# Side-chain replacements in a minibinder against a TetR/AcrR family regulator

The starting design was a 70-residue, three-helix minibinder modelled against a TetR/AcrR family transcriptional regulator C-terminal domain-containing protein from Actinomycetes. All structures and binding outcomes here were computed by a model, and none was measured.

Target sequence: MAQAAMEPHAAEPLPQPGEDWHTWFLENTPSFRRTLLARRDGARLHAGSRPTADLDRIRCKMDFLVASGVPERPAQMAMLASGRFTVGCVLEEQAETGAGDTAELPPGVPEIDHESASEAGLALITGGLARQLNAR

Starting binder sequence: SSARSILAALGQEFDSHDDMIEFIYEAAEEAYDDYLELEEELEEEPSEELEEERDEAIAFIVDAKAFFHW

Here is the predicted structure of the unmutated complex.
């Protein structure tokens, strides 16, 4: 399940030399999120199964960031942060759906748009990294 | 025996990205094997110490997979 469930994201093109790393980062992480959401309980199944790895793909992504001028340790931290954040966001979203709560929220309580929240967190992570590069 | 944090693993110096990725992958496989053993031990005799070790192994596995599949 978990390995086969990641095939849509694993089939996405790897970044090309010369691509803008910030734009690519903002496309890659939502692809991971969409893939986890494609199956009921996808994030939970991903989190609880035997680890598997496509070592060539993650290596190529890290090499691309470094070749684009992102320092290695900040790149590693941003990759981890984005992955953790995405899994956590999908786990929360899928837990709400699985809870079966269809009652309307009380008046004045804002409804959480999980996609917008994920986009906002990703923008903070990548924006922070971009700012570090500009301050060099 | 329990898995180290992924931040500690990433903080090490590696000669190449391949070496780093292989190290983390091997650590995650070991953490998964430890997790399975700890689950069996906990079914036989509950222990707060073993529960903490199991939870640490799970945390490392989750982080490693989030990193690898990103």
């Amino acid at each position: 399940m978990a390995q086969a469930a990641m095939e849509p994201h694993a089939a996405e093109p790897l970044p090309q030399p010369g691509e803008d790393w910030h734009t690519w980062f903002l496309e890659n992480t939502p692809s991971f999120r969409r893939t986890l959401l494609a199956r009921r309980d996808g994030a939970r199944l991903h989190a609880g199964s035997r680890p598997t790895a496509d070592l060539d793909r993650i290596r190529c992504k890290m090499d691309f960031l470094v070749a684009s001028g992102v320092p290695e340790r900040p790149a590693q931290m941003a990759m981890l942060a984005s992955g953790r954040f995405t899994v956590g966001c999908v786990l929360e979203e899928q837990a709400e759906t699985g809870a079966g709560d269809t009652a309307e929220l009380p008046p004045g309580v804002p409804e959480i748009d999980h996609e917008s929240a994920s986009e906002a967190g990703l923008a903070l992570i990548t924006g922070g990294l971009a700012r570090q590069l500009n301050a060099r | 025996s329990s898995a180290r944090s992924i931040l500690a693993a990433l903080g090490q110096e590696f000669d190449s990205h391949d070496d780093m990725i292989e190290f983390i992958y091997e650590a995650a496989e070991e953490a998964y094997d430890d997790y399975l053993e700890l689950e069996e031990e906990l079914e036989e005799e509950p222990s707060e110490e073993l529960e903490e070790e199991r939870d640490e192994a799970i945390a490392f596995i989750v982080d490693a997979k989030a990193f690898f599949h990103w």

The binder's first helix laid I6, L7 and L10 against the target's Q76, M77 and L80. Its second helix ran from the target's E72 and D63, past R59 and L55, to R50. Its third helix and terminal W70 reached target residues including H9, N28, H46, M79 and G83. Each mutant was made from, and compared with, the best design so far, called the incumbent.

## 1. L10→F and A66→I

Due to L10→F and A66→I, the interaction was predicted to be reinforced. F10 kept the leucine's contacts with the target's Q76 and M77 and added M79 and L80. A66 had met only the target's G83, whereas I66 also reached R84 and V87. Both larger side chains plausibly buried more nonpolar surface, though their contributions could not be separated. This mutant became the incumbent.

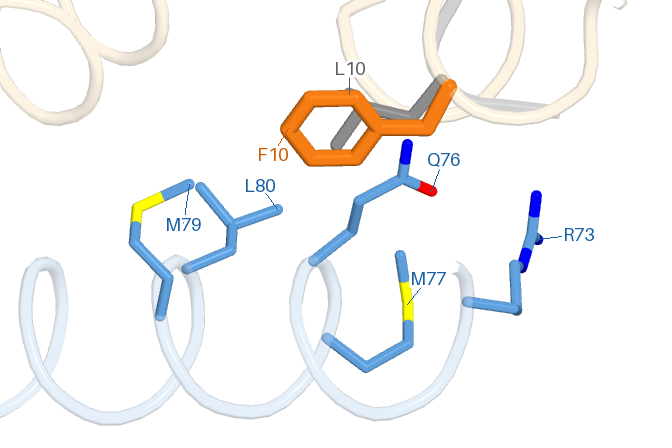
L10→F beside the target's Q76, M77, M79 and L80, with the old side chain gray, the new one orange and target residues blue. In every panel, a dashed line is a polar contact in that particular model; some don't hold up in repeat predictions, and the text doesn't count them.

## 2. Y35→S and F67→V

Given Y35→S and F67→V, the model expected greatly diminished binding. S35 lost the tyrosine's contact with the target's A47. F67 had rested against the target's I58, M62 and M79, but valine only grazed that region. Removing the rings probably left hydrophobic surface uncovered, and the incumbent stood.

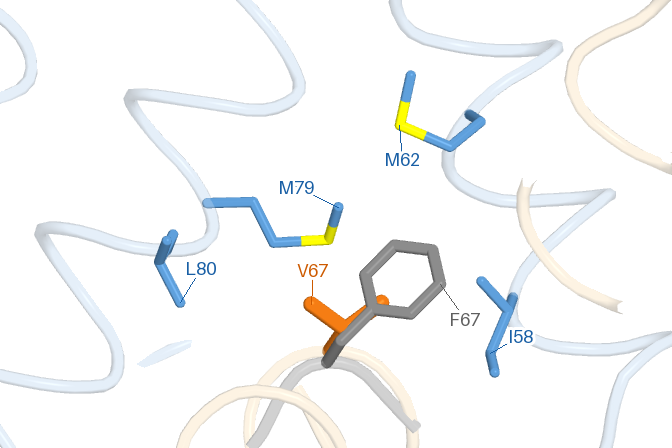
F67→V near the target's I58, M62, M79 and L80.

## 3. F10→Y and D18→E

Applied to the incumbent, F10→Y and D18→E were predicted to be detrimental to binding. Y10 stayed against the target's Q76, M77 and L80 but lost M79. E18 gave up the aspartate's salt bridge to the target's R59, suggesting that the same charge on a longer side chain was less well placed. Neither was kept.

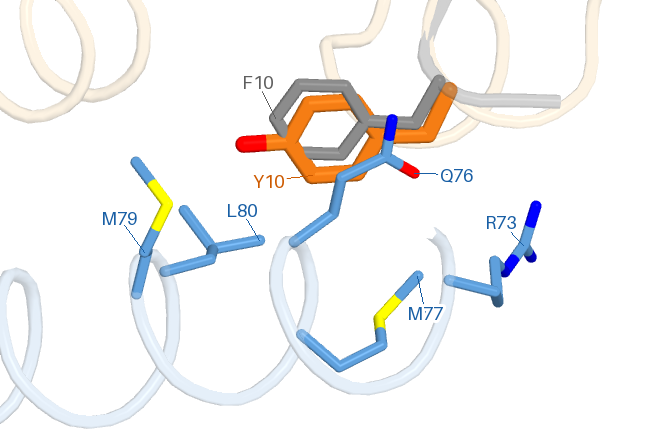
F10→Y among the target's Q76, M77, M79 and L80.

## 4. H17→R and W70→S

Due to H17→R and W70→S, the modelled interaction was reinforced. H17 had hydrogen-bonded to the target's D63 and E72, and arginine formed salt bridges with both, a natural match for an acidic patch. S70 shed the tryptophan's extensive packing, including that with the target's W24 and F25. It kept the backbone hydrogen bonds to the target's H9, N28 and K61, touched F32 and hydrogen-bonded to the M79 backbone. The gain may have come from charge pairing, relief of crowding or both. This mutant became the incumbent.

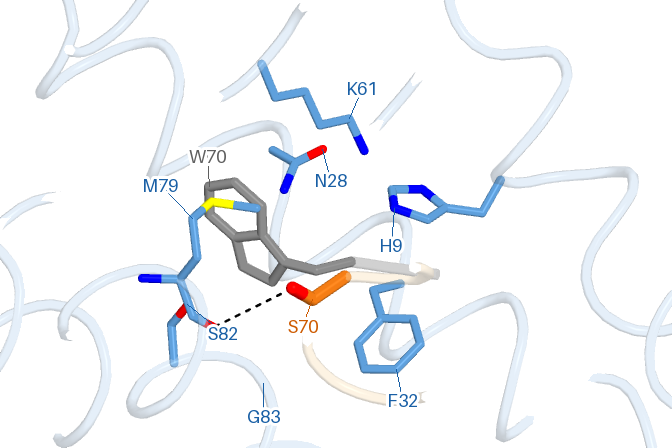
W70→S with the target's H9, N28, F32, K61 and M79.

## 5. V62→M and I66→V

Given V62→M and I66→V, expected binding was greatly diminished. M62 only brushed the target's A47, against which valine had sat. Shortening I66 preserved contact with the target's G83 and R84 but lost V87, so reach may have mattered here. The binder's R17 also lost its salt bridge to the target's E72. Both replacements were dropped.

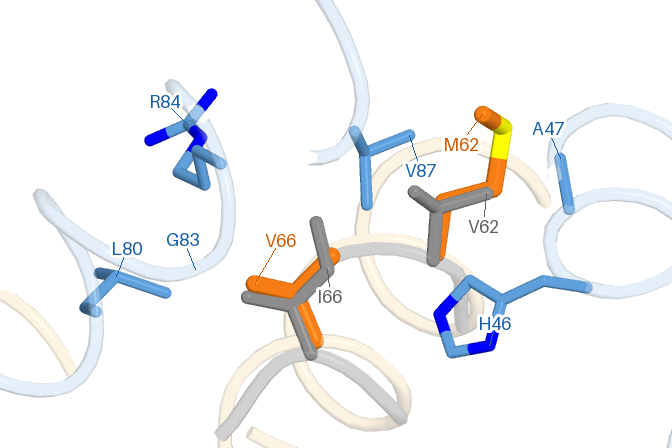
I66→V and V62→M near the target's A47, G83, R84 and V87.

## 6. F10→H and R17→W

In this binder, F10→H and R17→W were predicted to be highly detrimental. The more polar H10 gained a backbone hydrogen bond to the target's R73 but withdrew from Q76 and L80. W17 lay against the target's D63 and E72, yet a neutral ring could not reproduce arginine's salt bridges. Either loss could have contributed, and the incumbent remained.

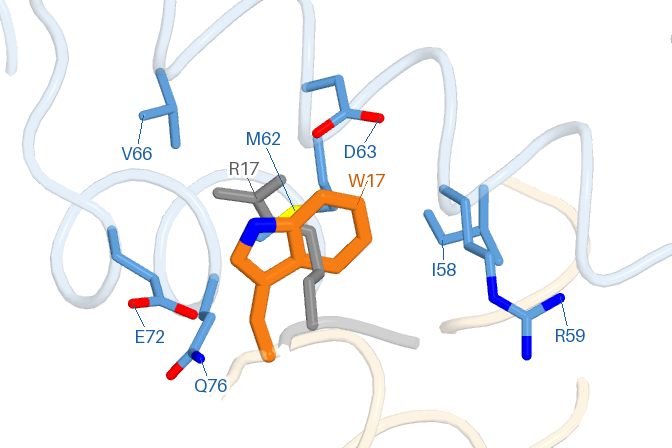
R17→W beside the target's R59, M62, D63 and E72.

## 7. E29→D and D33→S

With E29→D and D33→S, the predicted interaction was essentially undisturbed. D29 retained a salt bridge to the target's R50 but lost contact with P51, while S33 gave up its own bridge to R50. One acidic partner seemed enough for this arginine. With no clear gain, the mutant was not adopted.

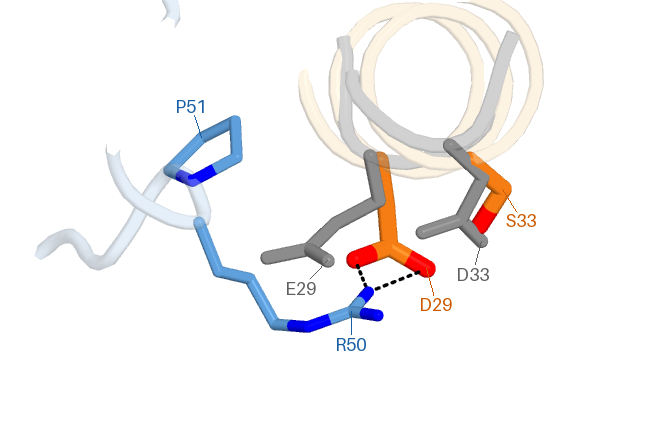
E29→D and D33→S facing the target's R50 and P51.

## 8. F10→Y and K65→E

Given F10→Y and K65→E, the model expected diminished binding. Y10 gained a backbone hydrogen bond to the target's R73 but lost M77. K65 had hydrogen-bonded to the backbone of the target's H46, A47 and S49, whereas E65 contacted M1 and L45 instead. A carboxylate may have suited these nonpolar neighbors poorly, but Y10 could equally have been responsible. The incumbent stood.

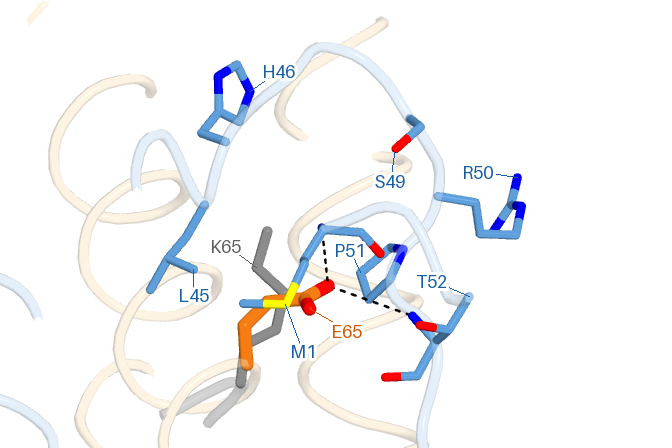
K65→E near the target's M1, L45, H46 and S49.

## 9. F67→Q and F68→S

Together, F67→Q and F68→S were predicted to be severely detrimental to binding. The model could not place the mutant reliably, so its contacts were unknown. F67 had covered the target's I58, M62 and M79, and F68 its A53 and L55. Polar side chains presumably made poor substitutes on this hydrophobic surface, and both phenylalanines were retained.

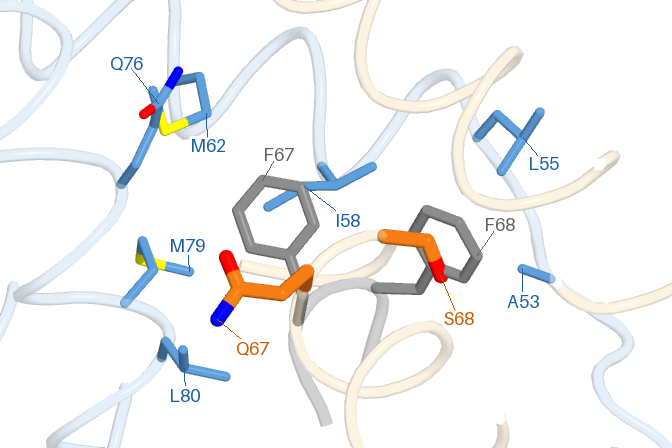
F67→Q and F68→S, laid onto the incumbent's pose, near the target's A53, L55, I58, M62 and M79.

## 10. A8→E and K65→L

Due to A8→E and K65→L, the interaction was predicted to be reinforced. Position 8 made no lasting target contact with either side chain. L65 abandoned the lysine's hydrogen bonds and nestled against the target's M1, L45 and P51, suitable partners for leucine. The binder's Y32 and Y35 also gained contact with the target's H46, and Y32 hydrogen-bonded to its G48 backbone. This repacking offered a plausible explanation, although an effect of E8 could not be excluded. The mutant became the incumbent.

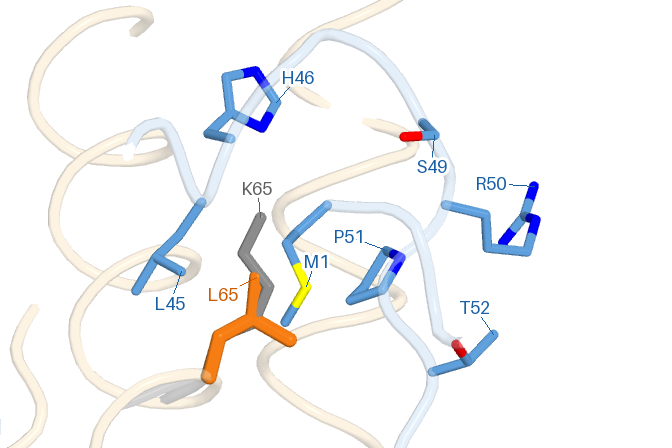
K65→L among the target's M1, L45, H46 and P51.

## 11. L7→M and F10→Q

Given L7→M and F10→Q, expected binding was diminished. M7 touched the target's M77 as leucine had. Q10 kept the backbone hydrogen bond to the target's R73 and the contact with Q76, but lost M77 and L80, probably because a polar amide covered them less well than a phenyl ring. Neither replacement was kept.

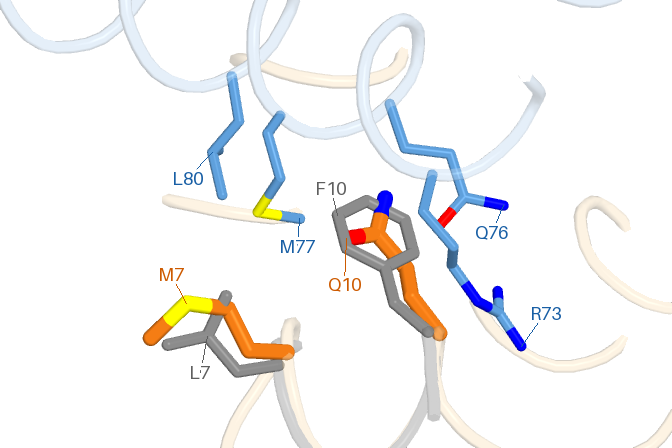
F10→Q and L7→M beside the target's R73, Q76, M77 and L80.

## 12. I6→K and L7→Q

Applied to the first helix, I6→K and L7→Q were predicted to be highly detrimental. No dependable arrangement of the complex emerged. I6 and L7 had met the target's L80 and M77, respectively, and charged or polar groups were probably ill suited to those nonpolar partners. The incumbent remained.

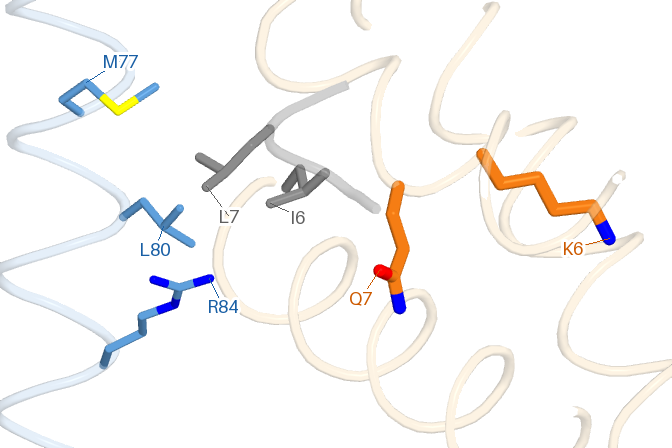
I6→K and L7→Q, overlaid on the incumbent's pose, by the target's M77 and L80.

## 13. I66→A and S70→I

Due to I66→A and S70→I, the modelled interaction was severely undermined. The mutant's position on the target was uncertain. Alanine was probably too short to match I66's contacts with the target's L45, R84 and V87, and isoleucine lacked the hydroxyl with which S70 bonded to the target's M79 backbone. Size alone did not explain the result, since the starting design had accommodated both A66 and the bulkier W70. The mutant was discarded.

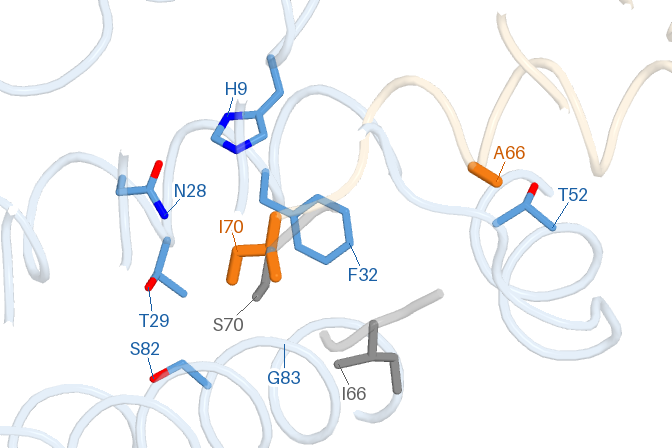
S70→I and I66→A with the target's H9, N28, F32 and G83.

## 14. R17→Y and F68→M

Given R17→Y and F68→M, the model expected greatly diminished binding. Y17 hydrogen-bonded to the target's D63 but formed no salt bridge with it or E72. M68 kept the phenylalanine's partners, the target's A53 and L55. Elsewhere, the binder's Y32, Y35 and I58 lost contact with the target's H46. Lost charge pairing was a likely contributor, and the incumbent stood.

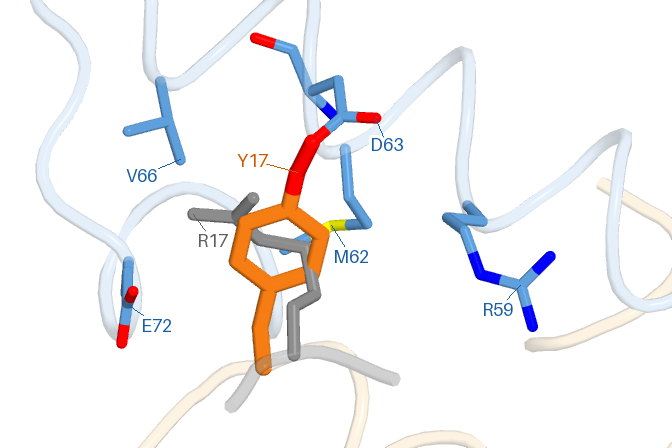
R17→Y near the target's M62, D63, V66 and E72.

## 15. L7→I and F10→Y

In combination, L7→I and F10→Y were predicted to be highly detrimental to binding. The model found no trustworthy placement, so contacts could not explain why such conservative changes cost so much. Altered branching beside the target's M77, or an added hydroxyl near its Q76 and L80, may have disturbed a close fit. Both replacements were dropped.

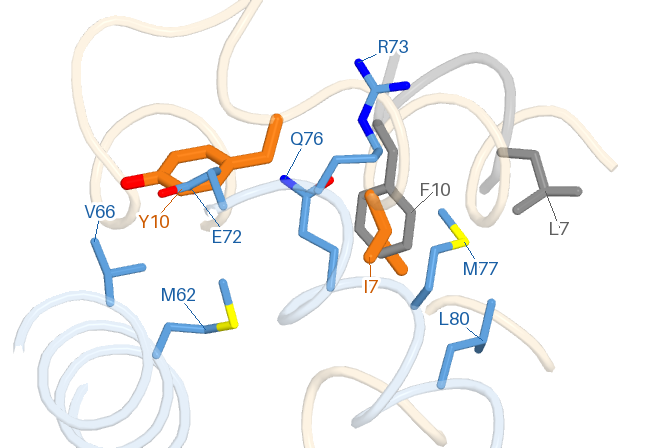
F10→Y and L7→I, laid onto the incumbent's pose, near the target's Q76, M77 and L80.

## 16. R17→Y and F68→W

Due to R17→Y and F68→W, the predicted interaction was greatly undermined. Y17 touched the target's M62 and E72, but the salt bridges were again absent. W68 added the target's T52 to A53 and L55, while the binder's Y32 and Y35 lost the target's H46. The larger ring evidently did not make up for these losses, and the incumbent remained.

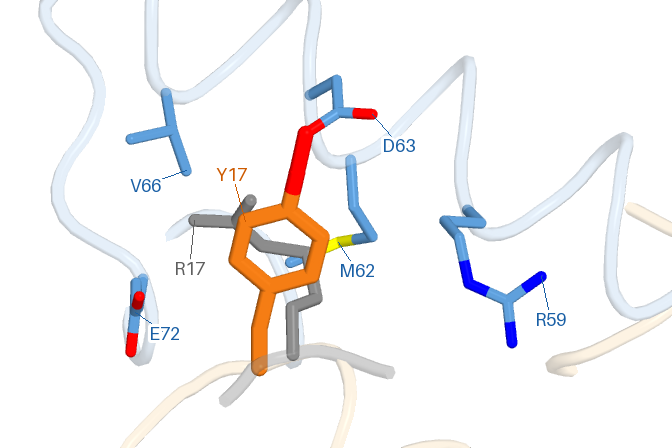
R17→Y beside the target's M62, D63 and E72.

## 17. M20→G and F68→L

Given M20→G and F68→L, expected binding was greatly diminished. The complex could not be modelled with confidence. M20 had only skimmed the target's E72 and Q76, but glycine could have destabilized the binder's second helix. Leucine may also have covered the target's A53 and L55 less fully than F68. Neither was kept.

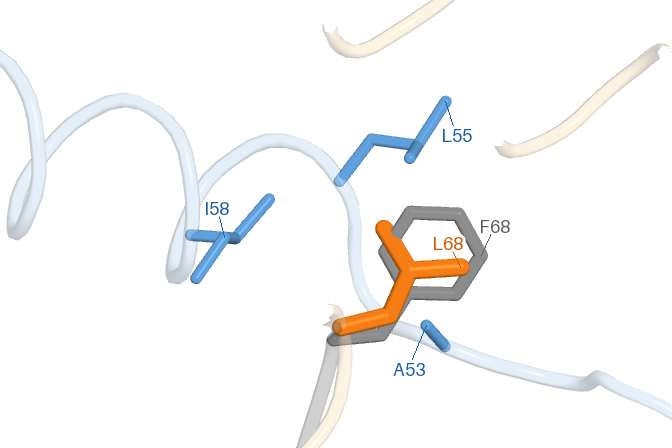
F68→L near the target's A53, L55 and I58.

## 18. L7→M and I21→V

Applied to the incumbent, L7→M and I21→V were predicted to be severely detrimental. The mutant had no reliable placement. I21 had fitted against the target's L55, I58 and R59, where the shorter valine may have left a gap. M7 had still reached the target's M77 in mutant 11, which cast suspicion on V21 without isolating it. The incumbent stood.

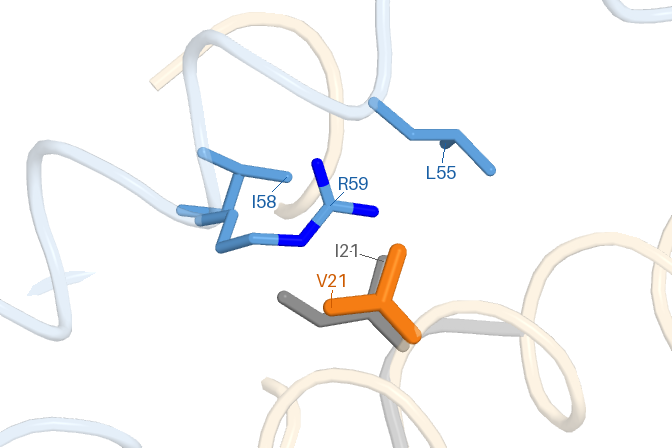
I21→V, overlaid on the incumbent's pose, by the target's L55, I58 and R59.

## 19. Y25→M and F67→Y

Due to Y25→M and F67→Y, the interaction was predicted to be undermined. M25 kept contact with the target's L55 and added P51 and T52, while Y67 retained the target's I58, M62 and M79. These contacts did not explain the decline. A hydroxyl among nonpolar residues may have been costly, as may the loss of binder S70's hydrogen bond to the target's M79 backbone. The mutant was not adopted.

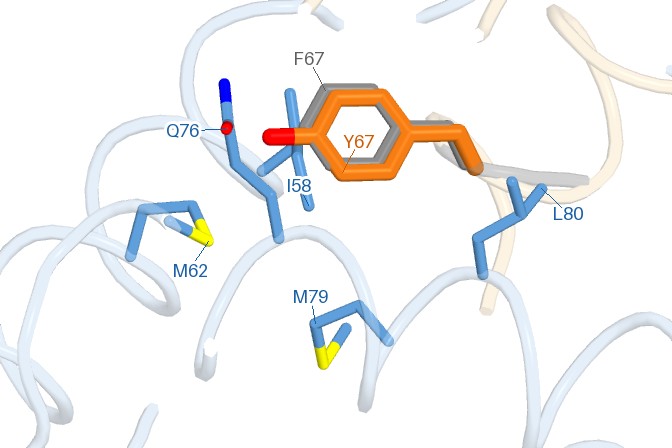
F67→Y among the target's I58, M62 and M79.

## The resulting design

The best design was mutant 10, carrying A8→E, L10→F, H17→R, K65→L, A66→I and W70→S. It was predicted to bind far better than the starting design, and its interface was modelled with confidence.

Final binder sequence: SSARSILEAFGQEFDSRDDMIEFIYEAAEEAYDDYLELEEELEEEPSEELEEERDEAIAFIVDALIFFHS

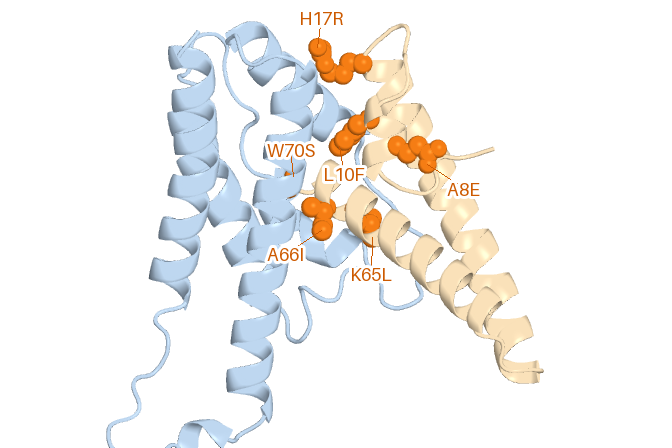
The whole final complex, with the target pale blue, the binder pale orange and side chains that differ from the start as orange spheres.

## What the target asked of a binder

Because replacements came in pairs, each preference was an inference. The predictions favored closely fitted hydrophobic side chains on the binder: I6, L7 and F10 against the target's M77 and L80; I21, F67 and F68 over its L55, I58, M62 and M79; L65 beside its M1, L45 and P51; and I66 reaching its V87. Binder tyrosines 32 and 35 covered the target's H46.

Among polar groups, the predictions favored binder R17 between the target's D63 and E72, D18 opposite its R59, and a small, hydrogen-bonding S70 by its M79 backbone. A second acidic partner for the target's R50 appeared dispensable.

The changes to avoid, by these predictions, were polar or shorter side chains at the hydrophobic positions, aromatic rings in place of R17, and tyrosine in place of F10 or F67. Phenylalanine remained the favored choice at binder position 68, where no mutant carrying a smaller or larger side chain matched the incumbent.